Target, a ComF family protein from Rothia (possibly a single domain of it): MSLLNVHVPHLRVPLNNVVAAGVYEHELARTVLAFKNEGRYDQHRVLGGGLARSIQLILEAHENPSMCVLVPVPSSSKNTKKRGYSPAEVLAQTAHRDLKLQGINITRVIPAVSVGRKVSQASGQKNLGAQARWARIHRSMVPATLPSMYLGFSIDLRDTPCIVCDDVVTTGASMAETGRVLAEMGARVIGYASVAAVPRRSELLPKQLENKNC

Starting design, a 70-residue minibinder: MKKYLRRLYRLLEKFFSENPDLDYFRIVPMENGKFAVWFFNANDDLILLEYSFDDSPEEVVEEVKEEAKR

The two are predicted to dock like this:
């Protein structure tokens, strides 16, 4: 699996720390779609394994901290109600289990961020570019009210190393917004991991930005 | 629906806490009076089951217990 640096214009982390396991095209794109839309839940292992390698590279670049919280980018309420799950959360859980099988026992998954209900003015426009999508997503997320499964844990992320996890990174707006909420909670966001990165569209900046396609 | 899902969550949490190989589950409300329960079974397969609020929580729990052991 290759280490990828995805240039994302709205990330708030100061280092190049966005890692994807592959490019969102061909076989990887078909596998992601089968998992998300066609009930191919058996694909969680290959996709989550890819996410685990992205996470592992971030951990190694940060001297393998003694613990790290994996925070999935929240899905919209509409998509979650339609699917019955969040792809980012499921794949973060699979990645966590893969890391444990590899002897890396320092991670835990906490869905610490959710989508707020009152994203207002920009919600009606669909064909917007990266900057307009960022404006719609900016401040659309809040700390989650009840992280399920973690009864008995304090939800105190102050000074806690965190990696934001998603299935596909496009503009990076959702990852950046997730990271913003975590930073406001006092967490140390050390990186952003995904399974796939969407190739850079050439119409934005022709050919000079090919390294964003990783 | 809130009271139903809270009872179901408590029953499943008790079962999962008693079984160290089963470390995670979610209950997710869906459209049209449905909800999903998803988890990883003992073979690390991702299982997603859909139910109606007309199904008793106890019956849901029994099916989840069976599926979790596979």
């Amino acid at each position: 699996m290759s280490l990828l640096n995805v240039h994302v214009p709205h990330l708030r982390v100061p280092l190049n720390n966005v890692v994807a396991a592959g490019v969102y095209e061909h076989e990887l794109a078909r596998t992601v779609l089968a998992f998300k839309n066609e009930g191919r839940y058996d694909q969680h292992r290959v996709l989550g394994g890819g996410l685990a390698r992205s996470i592992q590279l971030i951990l190694e670049a940060h001297e393998n901290p003694s613990m790290c919280v994996l925070v999935p980018v929240p899905s919209s309420s509409k998509n979650t109600k339609k699917r019955g799950y969040s792809p980012a959360e499921v794949l973060a859980q699979t990645a966590h289990r893969d890391l444990k099988l590899q002897g890396i026992n320092i991670t835990r998954v906490i869905p610490a961020v959710s989508v707020g209900r009152k994203v207002s003015q920009a919600s009606g426009q669909k064909n917007l570019g990266a900057q307009a999508r960022w404006a719609r997503i900016h401040r659309s997320m809040v700390p989650a009210t009840l992280p399920s499964m973690y009864l008995g844990f304090s939800i105190d992320l102050r000074d806690t190393p965190c990696i934001v996890c998603d299935d596909v990174v496009t503009t990076g707006a959702s990852m950046a917004e997730t990271g913003r909420v975590l930073a406001e909670m006092g967490a140390r966001v050390i990186g952003y991991a995904s399974v796939a990165a969407v190739p850079r569209r050439s119409e934005l900046l022709p050919k000079q930005l090919e390294n964003k396609n990783c | 629906m809130k009271k139903y899902l809270r009872r179901l969550y408590r029953l499943l949490e008790k079962f999962f806490s008693e079984n160290p190989d089963l470390d995670y589950f979610r209950i997710v409300p869906m459209e049209n009076g449905k909800f999903a329960v998803w988890f990883f079974n003992a073979n690390d397969d991702l299982i997603l089951l859909e139910y109606s609020f007309d199904d008793s929580p106890e019956e849901v729990v029994e099916e989840v217990k069976e599926e979790a052991k596979r």

The site on the target was mostly helical. It took in Tyr41, His44 and Arg45 on one stretch, Lys81 and the loop residues Gly84 and Tyr85 on another, and a helix face running from Glu89 through Val90, Gln93 and Arg97 to Lys100. The starting binder met this surface mainly with three strands and their adjoining loops, combining hydrophobic packing with salt bridges and backbone hydrogen bonds. All structures and outcomes described here were computed, and none was checked by experiment. Each variant was made from the best design at that point, called the baseline, and compared with it.

F40L was predicted to bind far worse than the starting design. Phe40, on the binder's second strand, had rested against the target's His44, Gln93 and Arg97. With leucine there, the binder could not be placed reliably on the target. Leucine is still hydrophobic but lacks the broad, flat ring, which may have been needed to span those residues in this sequence background.

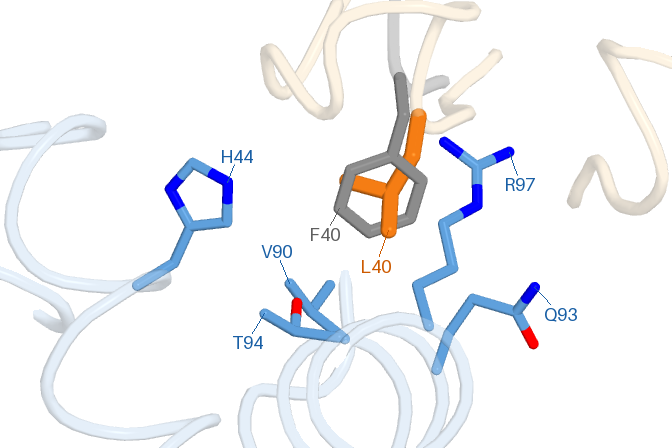
F40L beside target His44, Val90, Gln93, Thr94 and Arg97, with the old side chain in gray, the new one in orange and the target's residues in blue. The close-ups each come from a single predicted structure, whose polar contacts are dashed; the text follows the consensus of the predictions, so the two can differ.

The double mutation Y9F/D44G was far inferior by the score. In the baseline, Tyr9 on the binder's first helix hydrogen-bonded to the backbone of target Met149. Binder Asp44, on the third strand, formed a salt bridge with target Arg97, while its backbone bonded to target His44 and Arg45. The variant removed both a hydroxyl and a negative charge, and it gave no trustworthy model of the complex, so the loss could not be assigned to either mutation.

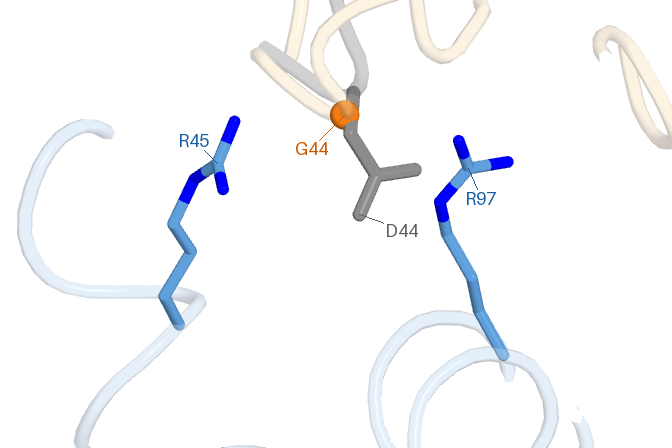
D44G with target Arg45 and Arg97.

R10M was predicted to be very harmful. Arg10, on the binder's first helix, had no consistent contact with the target, yet replacing it with an uncharged methionine left the binding mode uncertain. The contacts did not explain this result.

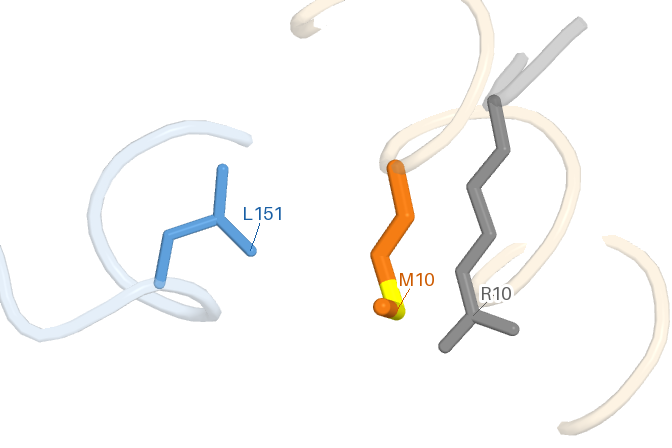
R10M with target Leu151.

L48V was predicted to be harmless, scoring about level with the baseline, and was not kept. Leu48 on the binder's third strand had touched both Tyr41 and Tyr85 of the target. The shorter valine reached only Tyr41, while binder Met30 picked up a contact with target Lys81. Either the contact with Tyr85 mattered little or the new packing made up for it.

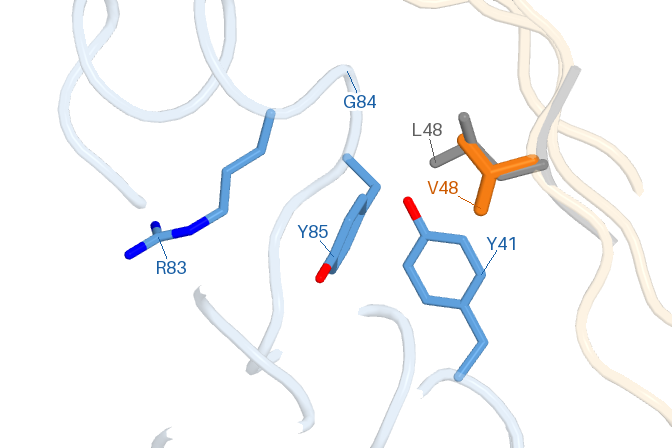
L48V among target Tyr41, Arg83, Gly84 and Tyr85.

With N43S, the design was predicted to bind worse. This binder loop residue hydrogen-bonded to target Arg45 through its backbone, and serine did the same. Binder Asp44 even gained a salt bridge to that arginine, so the contacts offered no clear reason for the decline. Asparagine suits some turn geometries better than serine does, which is one possible cause.

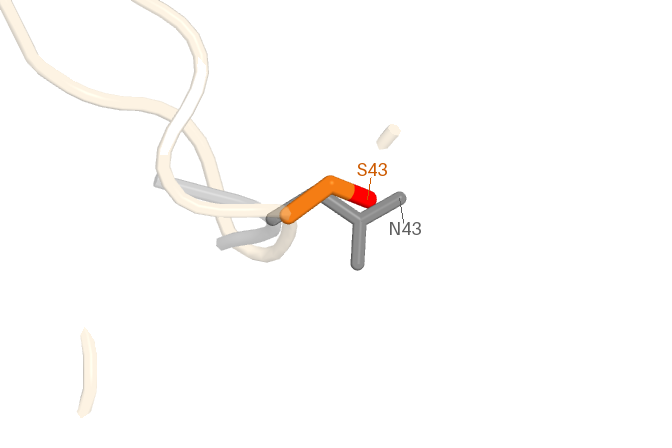
N43S, with no target residue near enough to be drawn.

F40Y proved far inferior to the baseline by the score. Tyrosine preserved the ring that had lain against target His44, Gln93 and Arg97 and added only a hydroxyl, but no dependable bound arrangement emerged. The hydroxyl may have lacked room, or it may have been buried without a hydrogen-bond partner.

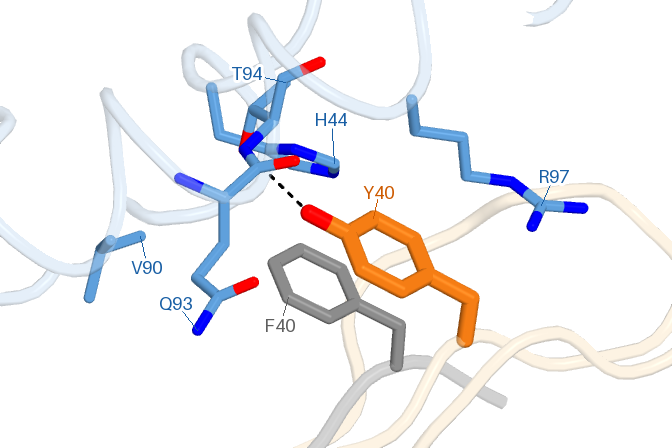
F40Y beside target His44, Val90, Gln93, Thr94 and Arg97.

The M30Q/L46S variant was predicted to bind much worse. Met30, on the binder's first strand, had covered target Gly84. Leu46, on the third strand, had sat against target Tyr41, His44 and Val90, with a backbone hydrogen bond to His44. Both mutations exchanged a hydrophobic side chain for a polar one, and the complex could no longer be modelled with confidence. Lost nonpolar packing was a plausible cause, though the share of each position was unknown.

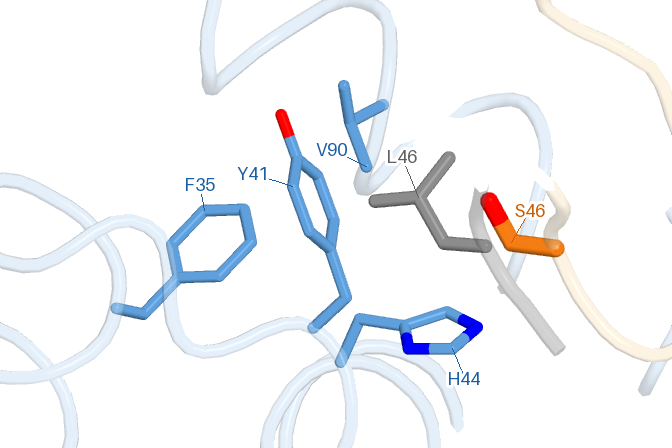
L46S among target Phe35, Tyr41, His44 and Val90.

F40L/D44G was predicted to bind far better and became the baseline. Unlike the phenylalanine, binder Leu40 did not touch target His44. It lay against Gln93, Thr94 and Arg97, and its backbone hydrogen-bonded to Arg97. Binder Gly44 gave up the aspartate's salt bridge to target Arg97 but retained the backbone bonds to target His44 and Arg45. Elsewhere, binder Asp23 gained hydrogen bonds to target Gln93 and His96, and binder Tyr24 gained packing against target Glu89.

F40L had been very harmful by the score on its own, as had D44G in company with Y9F, so the benefit appeared to depend on the pairing. One reading is that a smaller side chain at position 40 and a flexible glycine at 44 together let the binder settle differently against the target helix. A mutation's effect in one background was thus a poor guide to its effect in another.

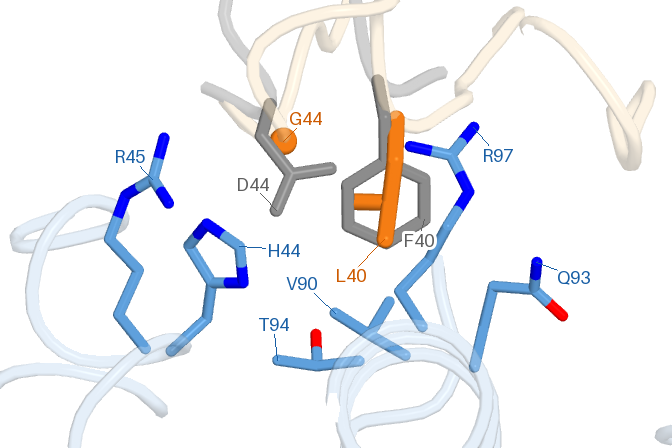
F40L/D44G with target His44, Arg45, Val90, Gln93, Thr94 and Arg97.

Against this new baseline, N41Y/L46N was far inferior by the score. Binder Asn41, on the second strand, had made a backbone hydrogen bond to target Arg97, and binder Leu46 had still been seated against target Tyr41, His44 and Val90. The variant had no reliable placement. Asparagine is close to leucine in size, but its polar amide probably suited that patch poorly. The bulky tyrosine at binder position 41 could also have contributed.

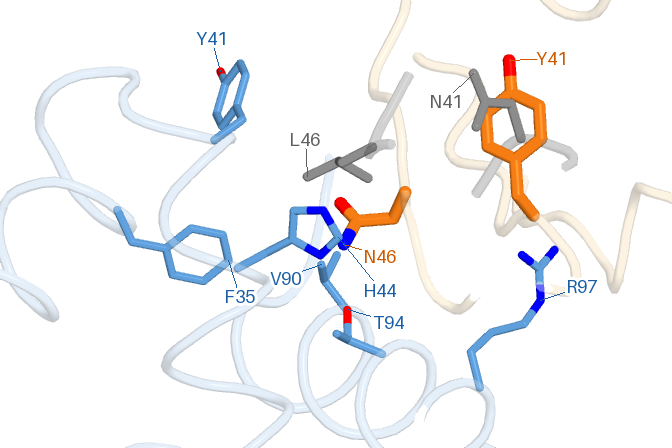
N41Y/L46N laid onto the earlier design's pose, with target Phe35, Tyr41, His44, Val90, Thr94 and Arg97.

M30E/E31R was predicted to be strongly harmful. On the binder's first strand, Met30 had packed against target Gly84, while Glu31 had lain along target Lys81 and shared a backbone-to-backbone hydrogen bond with it. No convincing complex was obtained for the variant. Putting a carboxylate at a packing position, or a positive charge near target Lys81 and Lys82, could each have been costly, and the two effects were not separated.

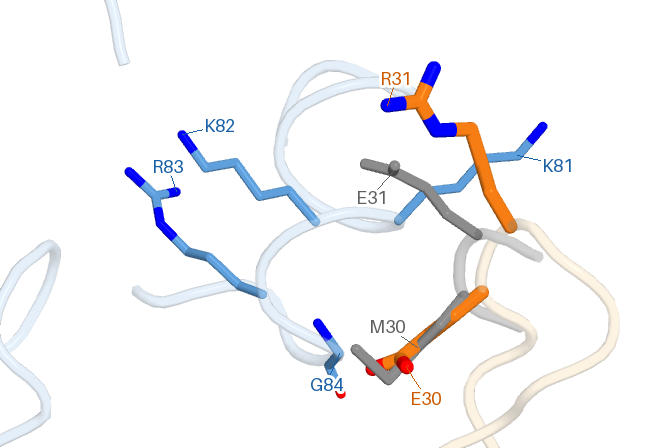
M30E/E31R laid onto the earlier design's pose, with target Lys81, Lys82, Arg83 and Gly84.

The single mutation L46V gave a design predicted to bind far worse. Valine touched the same target residues as leucine, namely Tyr41, His44 and Val90. The differences lay farther away: binder Ala42 gained a backbone hydrogen bond to target Arg97, but binder Asp23 lost its salt bridge to that residue and its hydrogen bonds to target Gln93 and His96. The shorter, beta-branched side chain may have kept its contacts only by shifting the binder at the expense of this polar network.

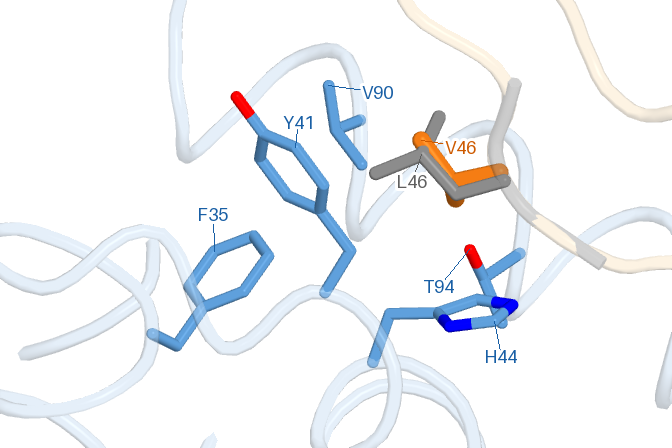
L46V among target Phe35, Tyr41, His44, Val90 and Thr94.

By the score, D23R was greatly inferior. From its binder loop, Asp23 had formed salt bridges with target Arg97 and Lys100 and hydrogen bonds with Gln93 and His96. Arginine made no lasting contact, consistent with repulsion from that positively charged helix face. The losses also spread, as binder Tyr24 parted from target Val109, and binder Leu40 lost both its packing against target Thr94 and its backbone bond to Arg97.

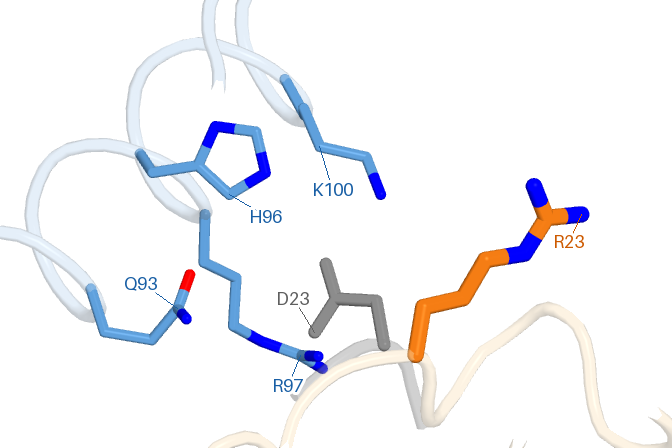
D23R with target Gln93, His96, Arg97 and Lys100.

R26N/D54S was predicted to bind much worse. Arg26, on the binder's first strand, had both packed against target Glu89 and formed a salt bridge with it, whereas asparagine offered only a hydrogen bond. Binder Tyr24 also lost contact with target Val109, and binder Leu46 lost its backbone bond to target His44. Position 54, in a binder loop, had no stable target contact before or after. The missing charge pair was therefore the likelier cause, although D54S could not be ruled out.

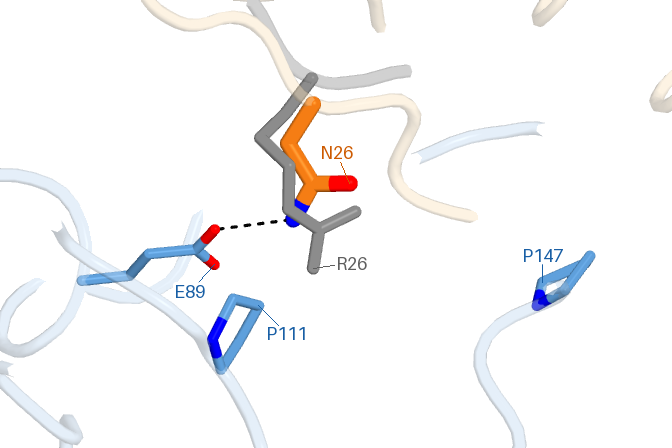
R26N with target Glu89, Pro111 and Pro147.

V28N was predicted to be helpful and was carried forward with F40L/D44G as the baseline. Val28, on the binder's first strand, had simply rested on target Gly84. Asparagine kept that contact, reached target Thr80 as well, and hydrogen-bonded to the Gly84 backbone. Glycine has no side chain to shield its backbone, which probably explains why a small polar group found a partner here.

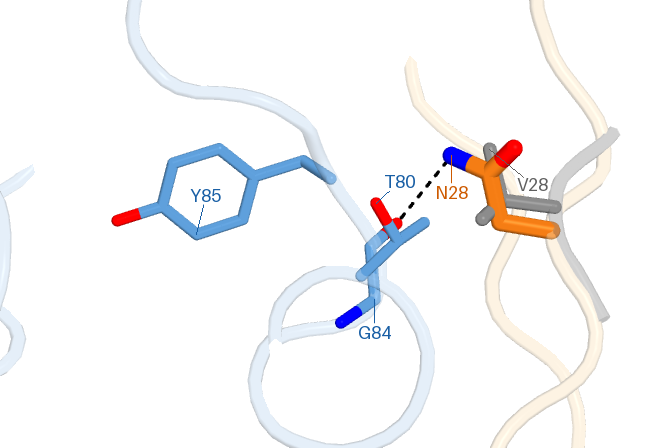
V28N with target Thr80, Gly84 and Tyr85.

L46W was far inferior by the score to that baseline. Binder Leu46 had contacted target Tyr41, His44 and Val90. Tryptophan kept His44 and Val90, extended to Gln93 and hydrogen-bonded to Thr94, but it lost Tyr41, as did binder Leu48. The large ring seemed to draw the third strand away from that tyrosine, and its new contacts did not compensate.

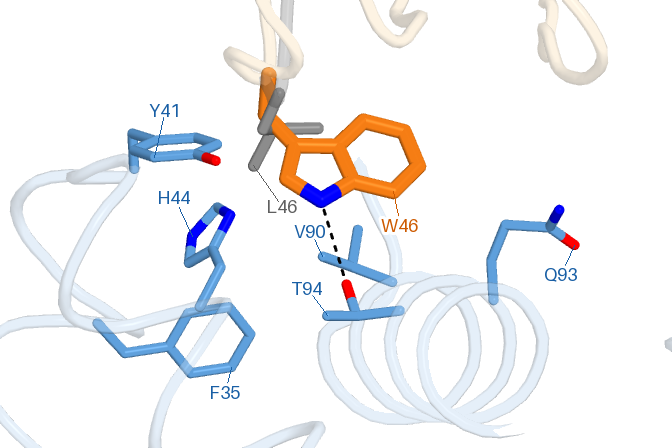
L46W among target Phe35, Tyr41, His44, Val90, Gln93 and Thr94.

E31R/L46I was predicted to bind far worse. Binder Arg31 preserved the backbone bond and packing with target Lys81 and added contact with Lys82, while binder Ile46 touched the same target residues as leucine. Binder Ala42 gained a backbone bond to target Arg97, but binder Asp23 lost its links to target Gln93 and Arg97, and binder Tyr24 lost target Val109. The resemblance to L46V suggested that beta-branching at position 46 was responsible, although E31R was never tested alone.

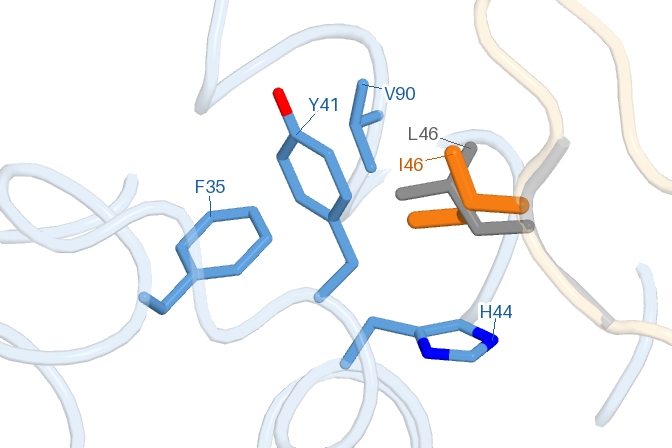
L46I among target Phe35, Tyr41, His44 and Val90.

The best design overall carried V28N/F40L/D44G. It was predicted to bind far better than the starting design, and its interface was modelled with confidence.

Final design: MKKYLRRLYRLLEKFFSENPDLDYFRINPMENGKFAVWFLNANGDLILLEYSFDDSPEEVVEEVKEEAKR

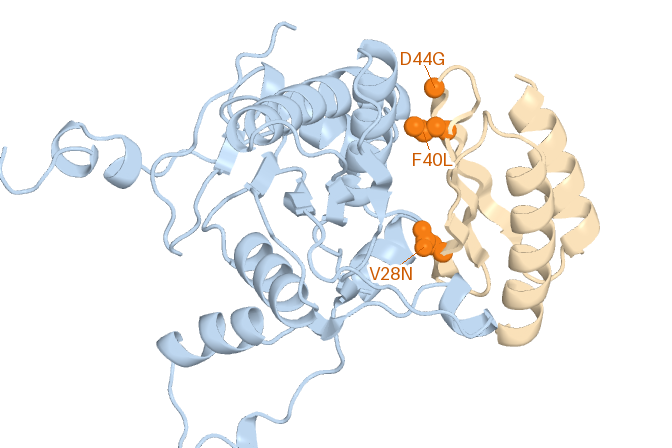
The whole final complex, with the target in pale blue, the binder in pale orange and the side chains changed by V28N/F40L/D44G as orange spheres.

For this target, the predictions favored a sheet with a closely fitted hydrophobic center and matched polar groups around it. Binder position 46 did best with leucine against target Tyr41, His44 and Val90, and every variant with a polar, beta-branched or larger residue there fared far worse, though several carried a second mutation. Binder Trp38, never varied, packed against target Tyr85, Glu89, Val90 and Gln93, while position 48 accepted leucine or valine. Leucine at binder position 40 was favored together with glycine at 44. While Asp44 remained, phenylalanine was much preferred to either leucine or tyrosine.

Around that center, the predictions favored aspartate at binder position 23 facing target Arg97 and Lys100, arginine at 26 facing target Glu89, and asparagine at 28 bonding to the backbone of target Gly84. They also supported keeping binder Met30 and Glu31 beside target Gly84 and Lys81, and retaining binder Arg10 and Asn43, for reasons the contacts did not reveal. They argued against a positive charge at position 23, and against changes in the center that preserved local packing while loosening the hold of binder Asp23 on the target helix.